The target is a DUF3055 domain-containing protein from Alicyclobacillaceae.

Target sequence: MQDDALMYEELESTETRYVGYIGEKDRLDFVITRTAHFYGKKLVACLQTRRIAILDANEAEDPELLVELFDIDTHEAYSLANFLSGRLSV

Starting nanobody sequence: QVQLQESGGGLVQAGGSLRLSCAGSGRISDWLAVAWFRQAPGKEREFVSSIDIKSGDTVYRDSVKGRFTIARDNAANAVYLQMNSLKPEDTAVYYCAAATPGHLGFYWGQGTQVTVSS

Folding the sequences together gives this model.
């Protein structure tokens, strides 16, 4: 009787943006989903590093947090912080 | 599967101009972006400029703003980089790179040499 391990389910229609960032040496593709599920934070995936985070614009201003969340090069994180925080503010 | 070829490089005196062209084996209208990078001897490859194929929006490295212009030419199925007011520090091999939906890395061209003499 363990065929259904459903803990919870929520259905939501969402707006998702695909955003390409070209850094100093690399291409990074972000998938950003606007959702009510995370109380104003967005679901953000980096396709190249296969990392996903729940994040708002203020958090994205911190380059060290972006390195940790998205497993990206430290050099990319500083320029990316300004870019990503801007995309998360819209 | 995308093949890129740069052309238009050469030797030019400081203050001069060159136009680089990047032609691709597929339809550029199907791509996400085209970028130019450059690499000087003994240095790491660096971003120069990019164009968002759908929107036409452009980005420039600070050191080339106002001197370089990236644009697409749909009729020629190409992207070009107009380089004006060239400086010796612009000397490098220039590479075009394409971002496409089906591939998470850039496709790269073979490179074209730009040499700016004083």

Every structure here is computed, and every effect rests on a prediction model's score for the interface, with nothing measured.

## Candidate 1: F106->E

The binder's F106 (numbered sequentially along the chain) sits in CDR3 and rests against the target's I22, D26 and R27. Replacing it with glutamate is predicted to be severely damaging, so the starting design remains the reference, the best design so far. The model cannot place the variant with confidence. The likely cause is that a broad nonpolar ring gives way to a negative charge beside the target's hydrophobic I22 and acidic D26.

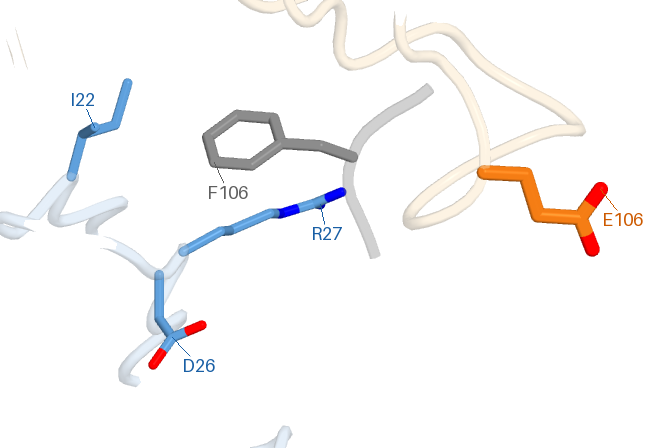
F106->E laid onto the reference pose, with the old side chain in gray, the new one in orange and target residues I22, D26 and R27 in blue. In every panel, a dashed line is a polar contact in that particular model; some don't hold up in repeat predictions, and the text doesn't count them.

## Candidate 2: G105->S

G105, also in CDR3, makes a backbone hydrogen bond with the target's R27. Serine here is predicted to strengthen binding, and this candidate becomes the reference. The hydrogen bond persists, while the binder's framework residue R61 gains a salt bridge with the target's E24, although binder E46 also comes near that like charge. Serine is less flexible than glycine and may steady the loop.

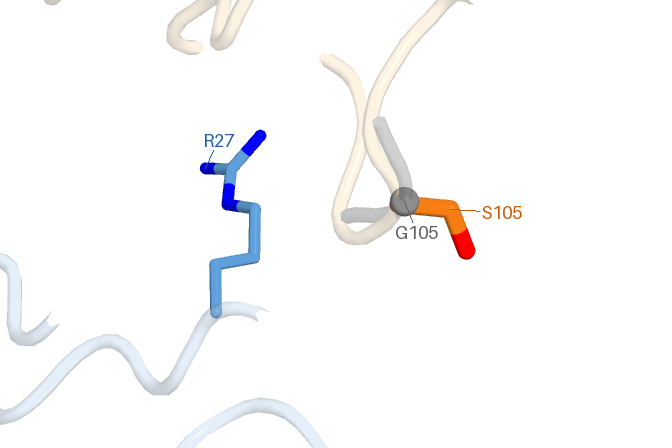
G105->S beside the target's R27.

## Candidate 3: S50->N

In CDR2, S50 only grazes the target's I22. Asparagine is predicted to be tolerated, with no real change, and the reference keeps serine. N50 has no consistent contact with the target, which suggests that this somewhat larger neutral side chain fits without contributing.

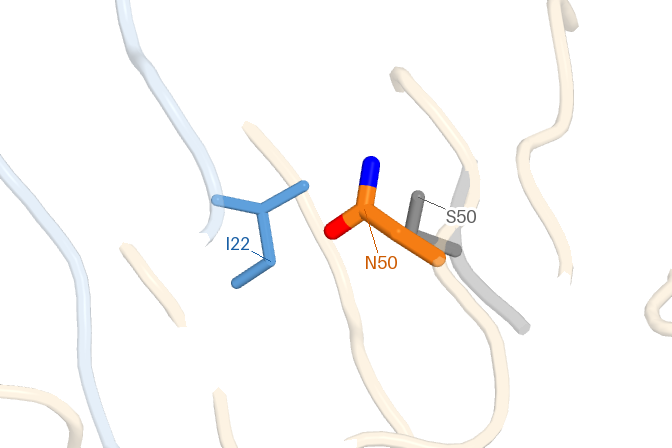
S50->N near the target's I22.

## Candidate 4: T100->E + F106->E

Two CDR3 residues change: T100, which brushes the target's R27, and F106, which lies against its I22, D26 and R27. The predicted effect is strongly negative, and neither replacement is kept. No reliable binding arrangement emerges. Since F106->E was already very damaging alone, this says little about position 100.

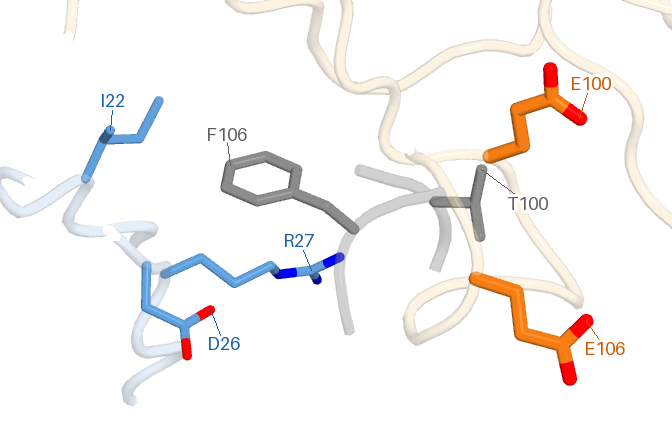
T100->E + F106->E laid onto the reference pose, with target residues I22, D26 and R27.

## Candidate 5: A99->K

A99 in CDR3 makes only light contact with the target's R27. With lysine there, the candidate is far inferior by the score and is set aside. Its position on the target is uncertain. A long, positive side chain plausibly crowds this spot and repels the target's arginine.

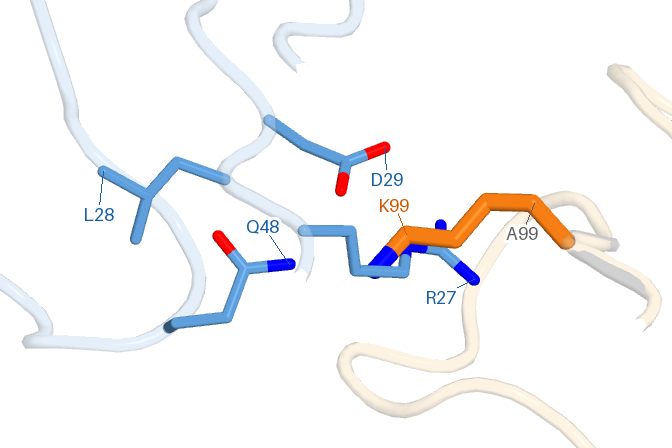
A99->K laid onto the reference pose, with target residues R27, L28, D29 and Q48.

## Candidate 6: D52->N + A99->G

D52 in CDR2 has no lasting contact with the target, while A99 in CDR3 just reaches the target's R27. The pair is predicted to be advantageous, and both replacements enter the reference.

N52 still has no regular partner, and G99 still only skims R27. The changes appear elsewhere: binder A35 now meets target I22, binder F37 meets target E24, and binder R45 hydrogen bonds to the backbone of target K25. The binder's S105 loses its backbone hydrogen bond with target R27. Removing a methyl group may let the nanobody settle differently, and removing a negative charge may suit an acidic target, but the two contributions cannot be separated.

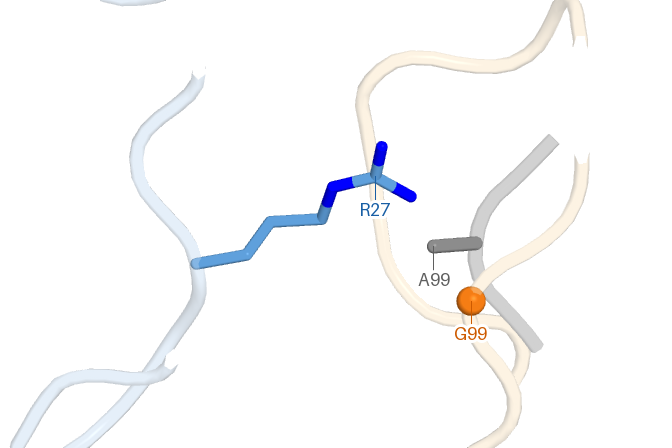
A99->G beside the target's R27.

## Candidate 7: L104->G + F106->I

L104 in CDR3 leans on the target's D29 and L47 and forms a backbone hydrogen bond with its Q48, while F106 covers the target's I22, D26 and R27. These replacements are predicted to weaken binding greatly, and the reference stands. The model finds no convincing complex. Both changes remove nonpolar surface from the loop, so either or both could be responsible.

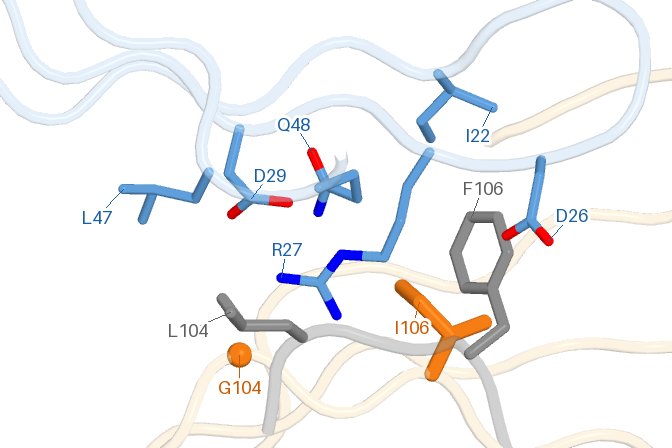
L104->G + F106->I laid onto the reference pose, with target residues I22, D26, R27, D29, L47 and Q48.

## Candidate 8: S50->D

The binder's S50, at the fringe of the target's I22, becomes aspartate. The predicted effect is negative, so serine stays.

D50 presses more closely on I22, and backbone hydrogen bonds appear between binder T100 and target R27 and between binder F106 and target D26. However, binder A35 leaves target I22, and binder F37 leaves target E24 and K25. A charge against a hydrophobic side chain is probably costly, and the added bonds seem not to repay the lost packing.

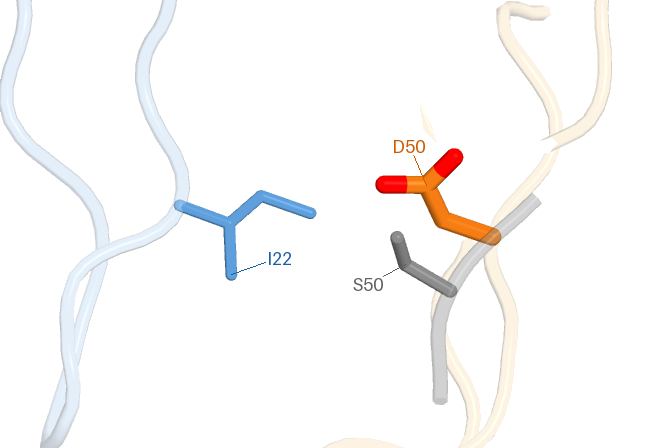
S50->D next to the target's I22.

## Candidate 9: S50->A

This replacement removes the hydroxyl from the binder's S50, which lightly touches the target's I22. The candidate is inferior by the score and is not carried forward.

A50 touches I22 just as lightly. The binder's T100 and F106 gain the same backbone bonds as with aspartate, and its E46 moves away from target E24, but packing is lost between binder A35 and target I22 and between binder E44 and target K25. Together with the earlier tolerance of asparagine, this suggests that position 50 prefers a neutral polar group.

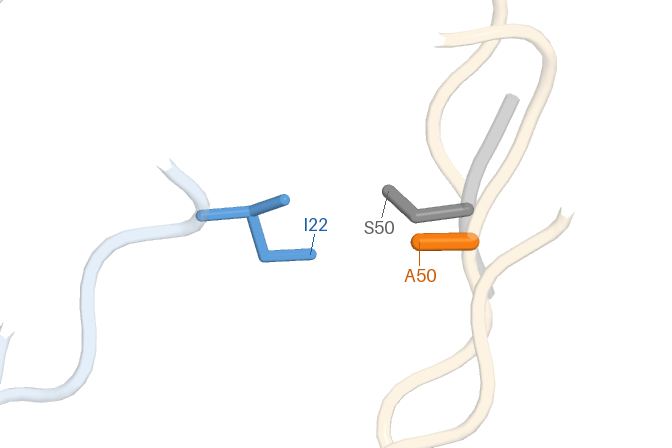
S50->A with the target's I22.

## Candidate 10: A33->Y + L104->K

A33 in CDR1 grazes the target's I22, and L104 in CDR3 contacts its D29, L47 and Q48. The combination is predicted to be highly damaging, leaving the reference unchanged. There is no dependable model of the new contacts. Tyrosine may be too bulky beside I22, or lysine may be a poor partner for the nonpolar L47 despite the nearby acidic D29.

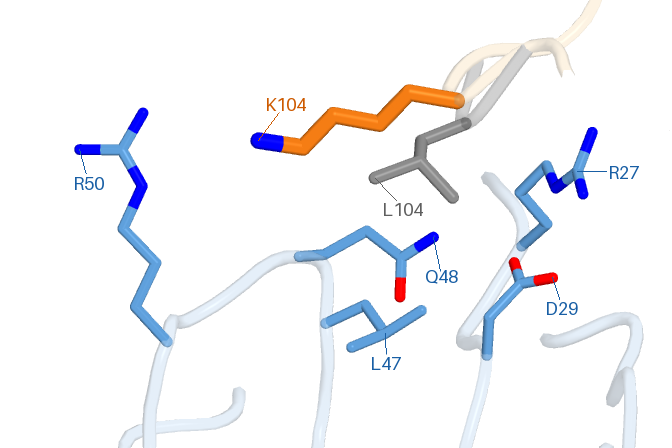
L104->K laid onto the reference pose, with target residues R27, D29, L47, Q48 and R50.

## Candidate 11: S50->G + F106->W

The binder's S50 borders the target's I22, and its F106 sits against the target's I22, D26 and R27. Shrinking one and enlarging the other gives a candidate far inferior by the score, and it is dropped.

W106 reaches the same target residues, and G50 remains in faint contact with I22. Yet binder A35 comes off I22, and binder F47 loses a backbone hydrogen bond with target E24. The larger ring may push the surfaces out of register, though losing the polar group at position 50 could also matter.

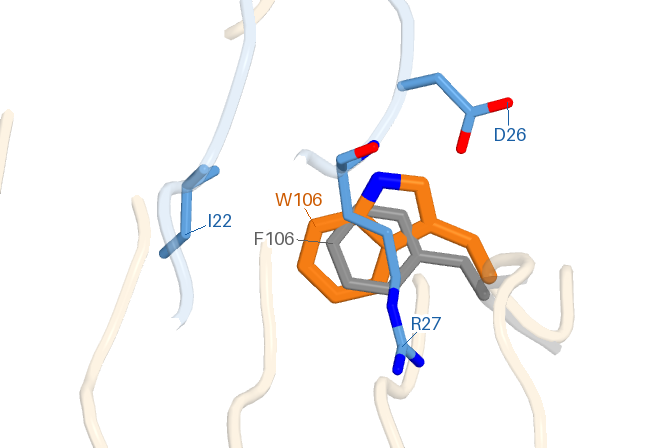
F106->W among target residues I22, D26 and R27.

## Candidate 12: L104->I

The binder's L104, lying against the target's D29 and L47 with a backbone hydrogen bond to its Q48, becomes isoleucine. This is predicted to strengthen binding, and the candidate is the new reference.

I104 keeps the L47 contact and the Q48 bond, gives up D29, and adds a backbone hydrogen bond with target R27. The binder's S105 also regains its bond with R27. The reshaped side chain may let CDR3 lie closer along the target's strand while still covering L47.

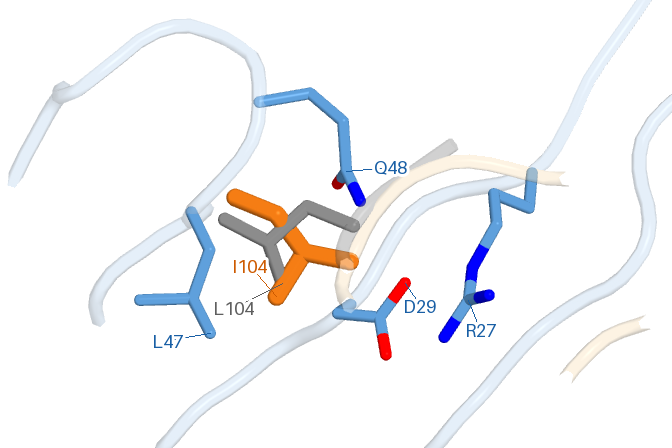
L104->I with target residues R27, D29, L47 and Q48.

## Candidate 13: A35->L

A35 in CDR1 sits directly against the target's I22. The predicted effect of leucine is strongly negative, and alanine is retained.

L35 still contacts I22, and the binder's T100 and F106 gain backbone bonds with target R27 and D26, respectively. In the framework, however, F37 loses the target's E24 and K25, and E44 no longer rests on that same lysine. The extra bulk probably acts as a wedge, lifting the framework off this target loop.

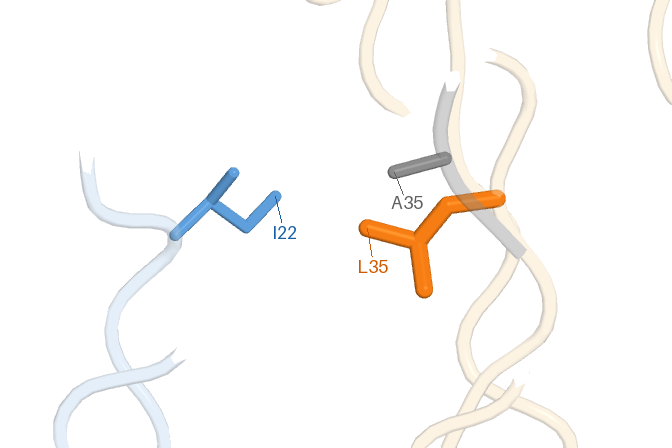
A35->L beside the target's I22.

## Candidate 14: F106->M

Methionine replaces the binder's F106, whose ring spans the target's I22, D26 and R27. The change is predicted to weaken binding and is not adopted. M106 keeps its packing only with R27. A flexible, narrower side chain apparently cannot cover the same patch, even though it is hydrophobic.

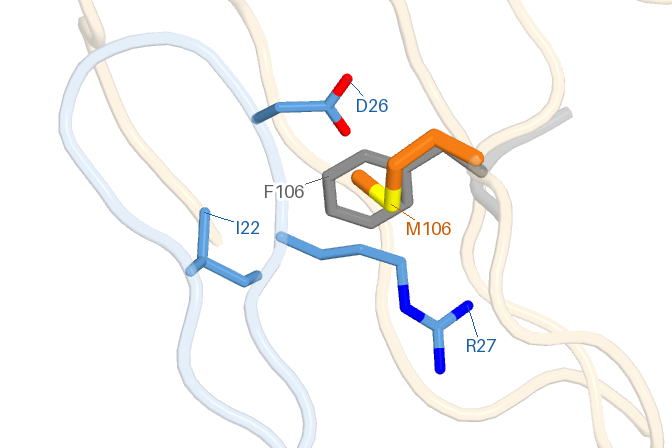
F106->M with target residues I22, D26 and R27.

## Candidate 15: F106->Q

The same binder phenylalanine, in contact with the target's I22, D26 and R27, now becomes glutamine. This is predicted to be severely damaging, and the reference holds. The model settles on no trustworthy placement. Because glutamine is neutral, the earlier result with glutamate probably reflects the loss of nonpolar surface as well as any charge repulsion.

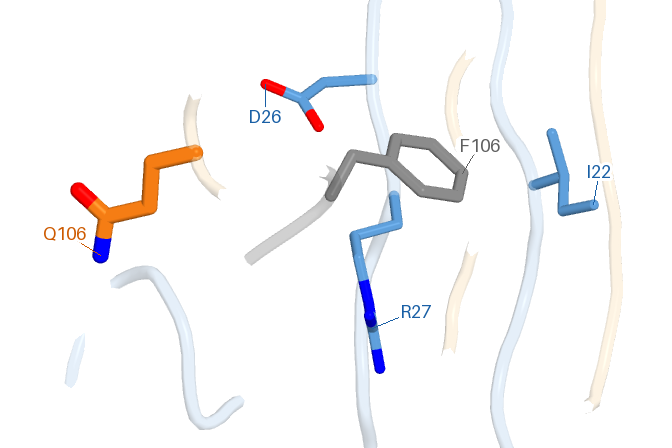
F106->Q laid onto the reference pose, with target residues I22, D26 and R27.

## Candidate 16: A33->G

A33 in CDR1 has only a marginal contact with the target's I22. Glycine is predicted to weaken binding sharply, so alanine stays. G33 makes no consistent target contact, but so small a loss does not explain so large an effect. The methyl group may help hold CDR1 in shape.

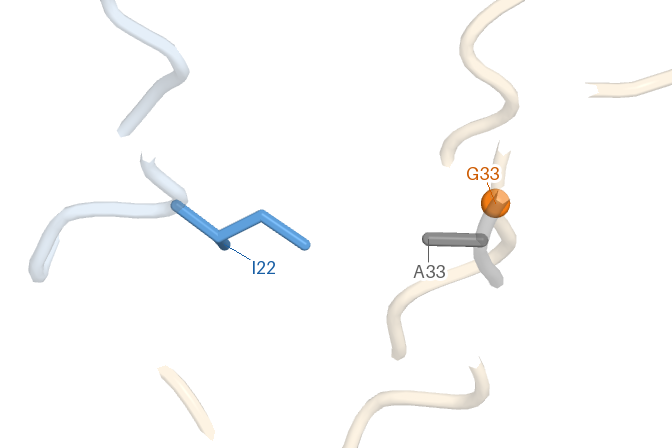
A33->G near the target's I22.

## Candidate 17: I104->D + F106->D

In CDR3, I104 touches the target's L47 and makes backbone hydrogen bonds with its R27 and Q48, while F106 meets its I22, D26 and R27. With aspartate at both positions, the candidate is far inferior by the score and is discarded. No confident complex is predicted. Short, charged side chains likely cannot replace the hydrophobic packing, even with a target arginine nearby.

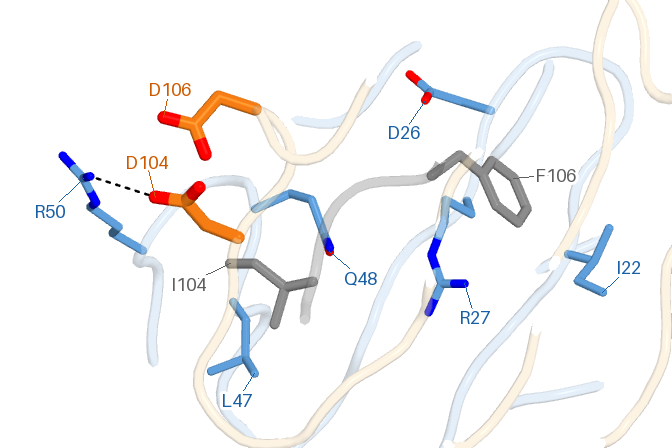
I104->D + F106->D with target residues I22, D26, R27, L47, Q48 and R50.

## Candidate 18: A35->I + S50->H

Both binder positions face the target's I22, A35 closely and S50 loosely. The predicted effect of enlarging them is strongly negative, and the reference is unchanged.

Both new side chains press on I22. Binder I104 adds packing with target Q48, and the binder's T100 and F106 again gain backbone bonds. But as with A35->L, framework F37 and E44 lose their packing on the target loop carrying E24 and K25. Crowding around I22 is the likely cause, though the share of each replacement is unknown.

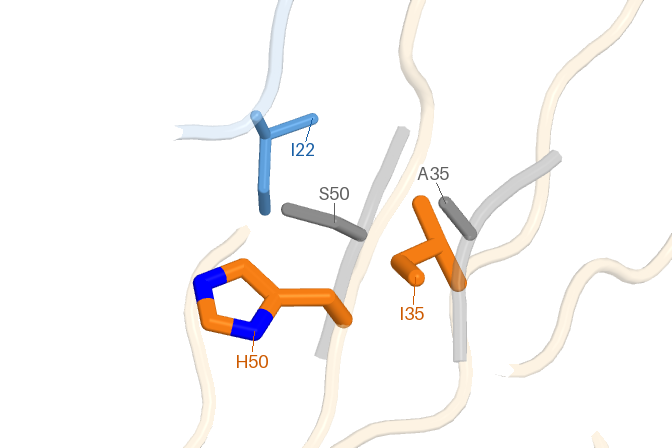
A35->I + S50->H around the target's I22.

## Candidate 19: I104->Y

The binder's I104 lies against the target's L47, with backbone hydrogen bonds to its R27 and Q48. Tyrosine is predicted to be tolerated, scoring about the same, and the reference keeps isoleucine. Y104 contacts target D29 and L47 and retains the Q48 bond, but lacks the one with R27. Leucine had the same partners, so contacts alone do not explain why tyrosine matches isoleucine. Its broader surface may compensate for the missing bond.

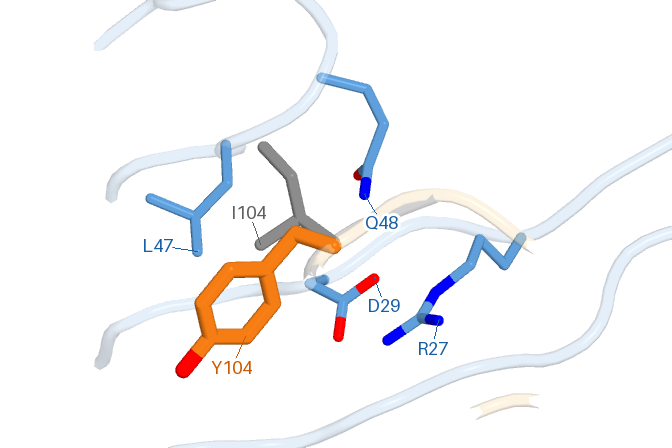
I104->Y with target residues R27, D29, L47 and Q48.

## What this target wants from a binder

The best design overall is candidate 12, which carries D52->N + A99->G + L104->I + G105->S. It is far superior to the starting design by the score, and its interface is predicted with confidence.

Final sequence: QVQLQESGGGLVQAGGSLRLSCAGSGRISDWLAVAWFRQAPGKEREFVSSINIKSGDTVYRDSVKGRFTIARDNAANAVYLQMNSLKPEDTAVYYCAAGTPGHISFYWGQGTQVTVSS

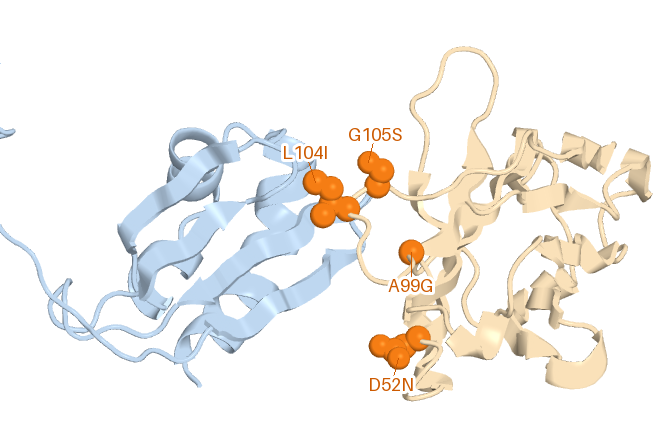
The whole final complex, with the target in pale blue, the binder in pale orange and the side chains that differ from the start as orange spheres.

The predictions favor a CDR3 that combines hydrophobic packing with backbone hydrogen bonds. Binder position 106 does best with phenylalanine across the target's I22, D26 and R27, while methionine is inferior and glutamate and glutamine far more so. Position 104 suits a substantial, largely nonpolar side chain, such as isoleucine or tyrosine, against the target's L47. Serine is preferred to glycine at 105, within the stretch from H103 to S105 that forms backbone hydrogen bonds with the target's R27.

The nanobody's framework carries much of the remaining interface. Its F37 and F47 cover the target's I22, E24 and K25, while its E44, R45 and R61 form salt bridges with the target's K25, D26 and E24, respectively. These positions were never varied, but several inferior candidates lose packing here even as CDR3 gains hydrogen bonds.

Between these regions, the predictions favor small binder residues: alanine at 33 and 35, a neutral polar residue such as serine at 50, and glycine at 99, which was tested only alongside N52. They argue against added bulk at 35, glycine at 33, aspartate or alanine at 50, lysine at 99, and any trade of the ring at 106 for a polar or charged side chain.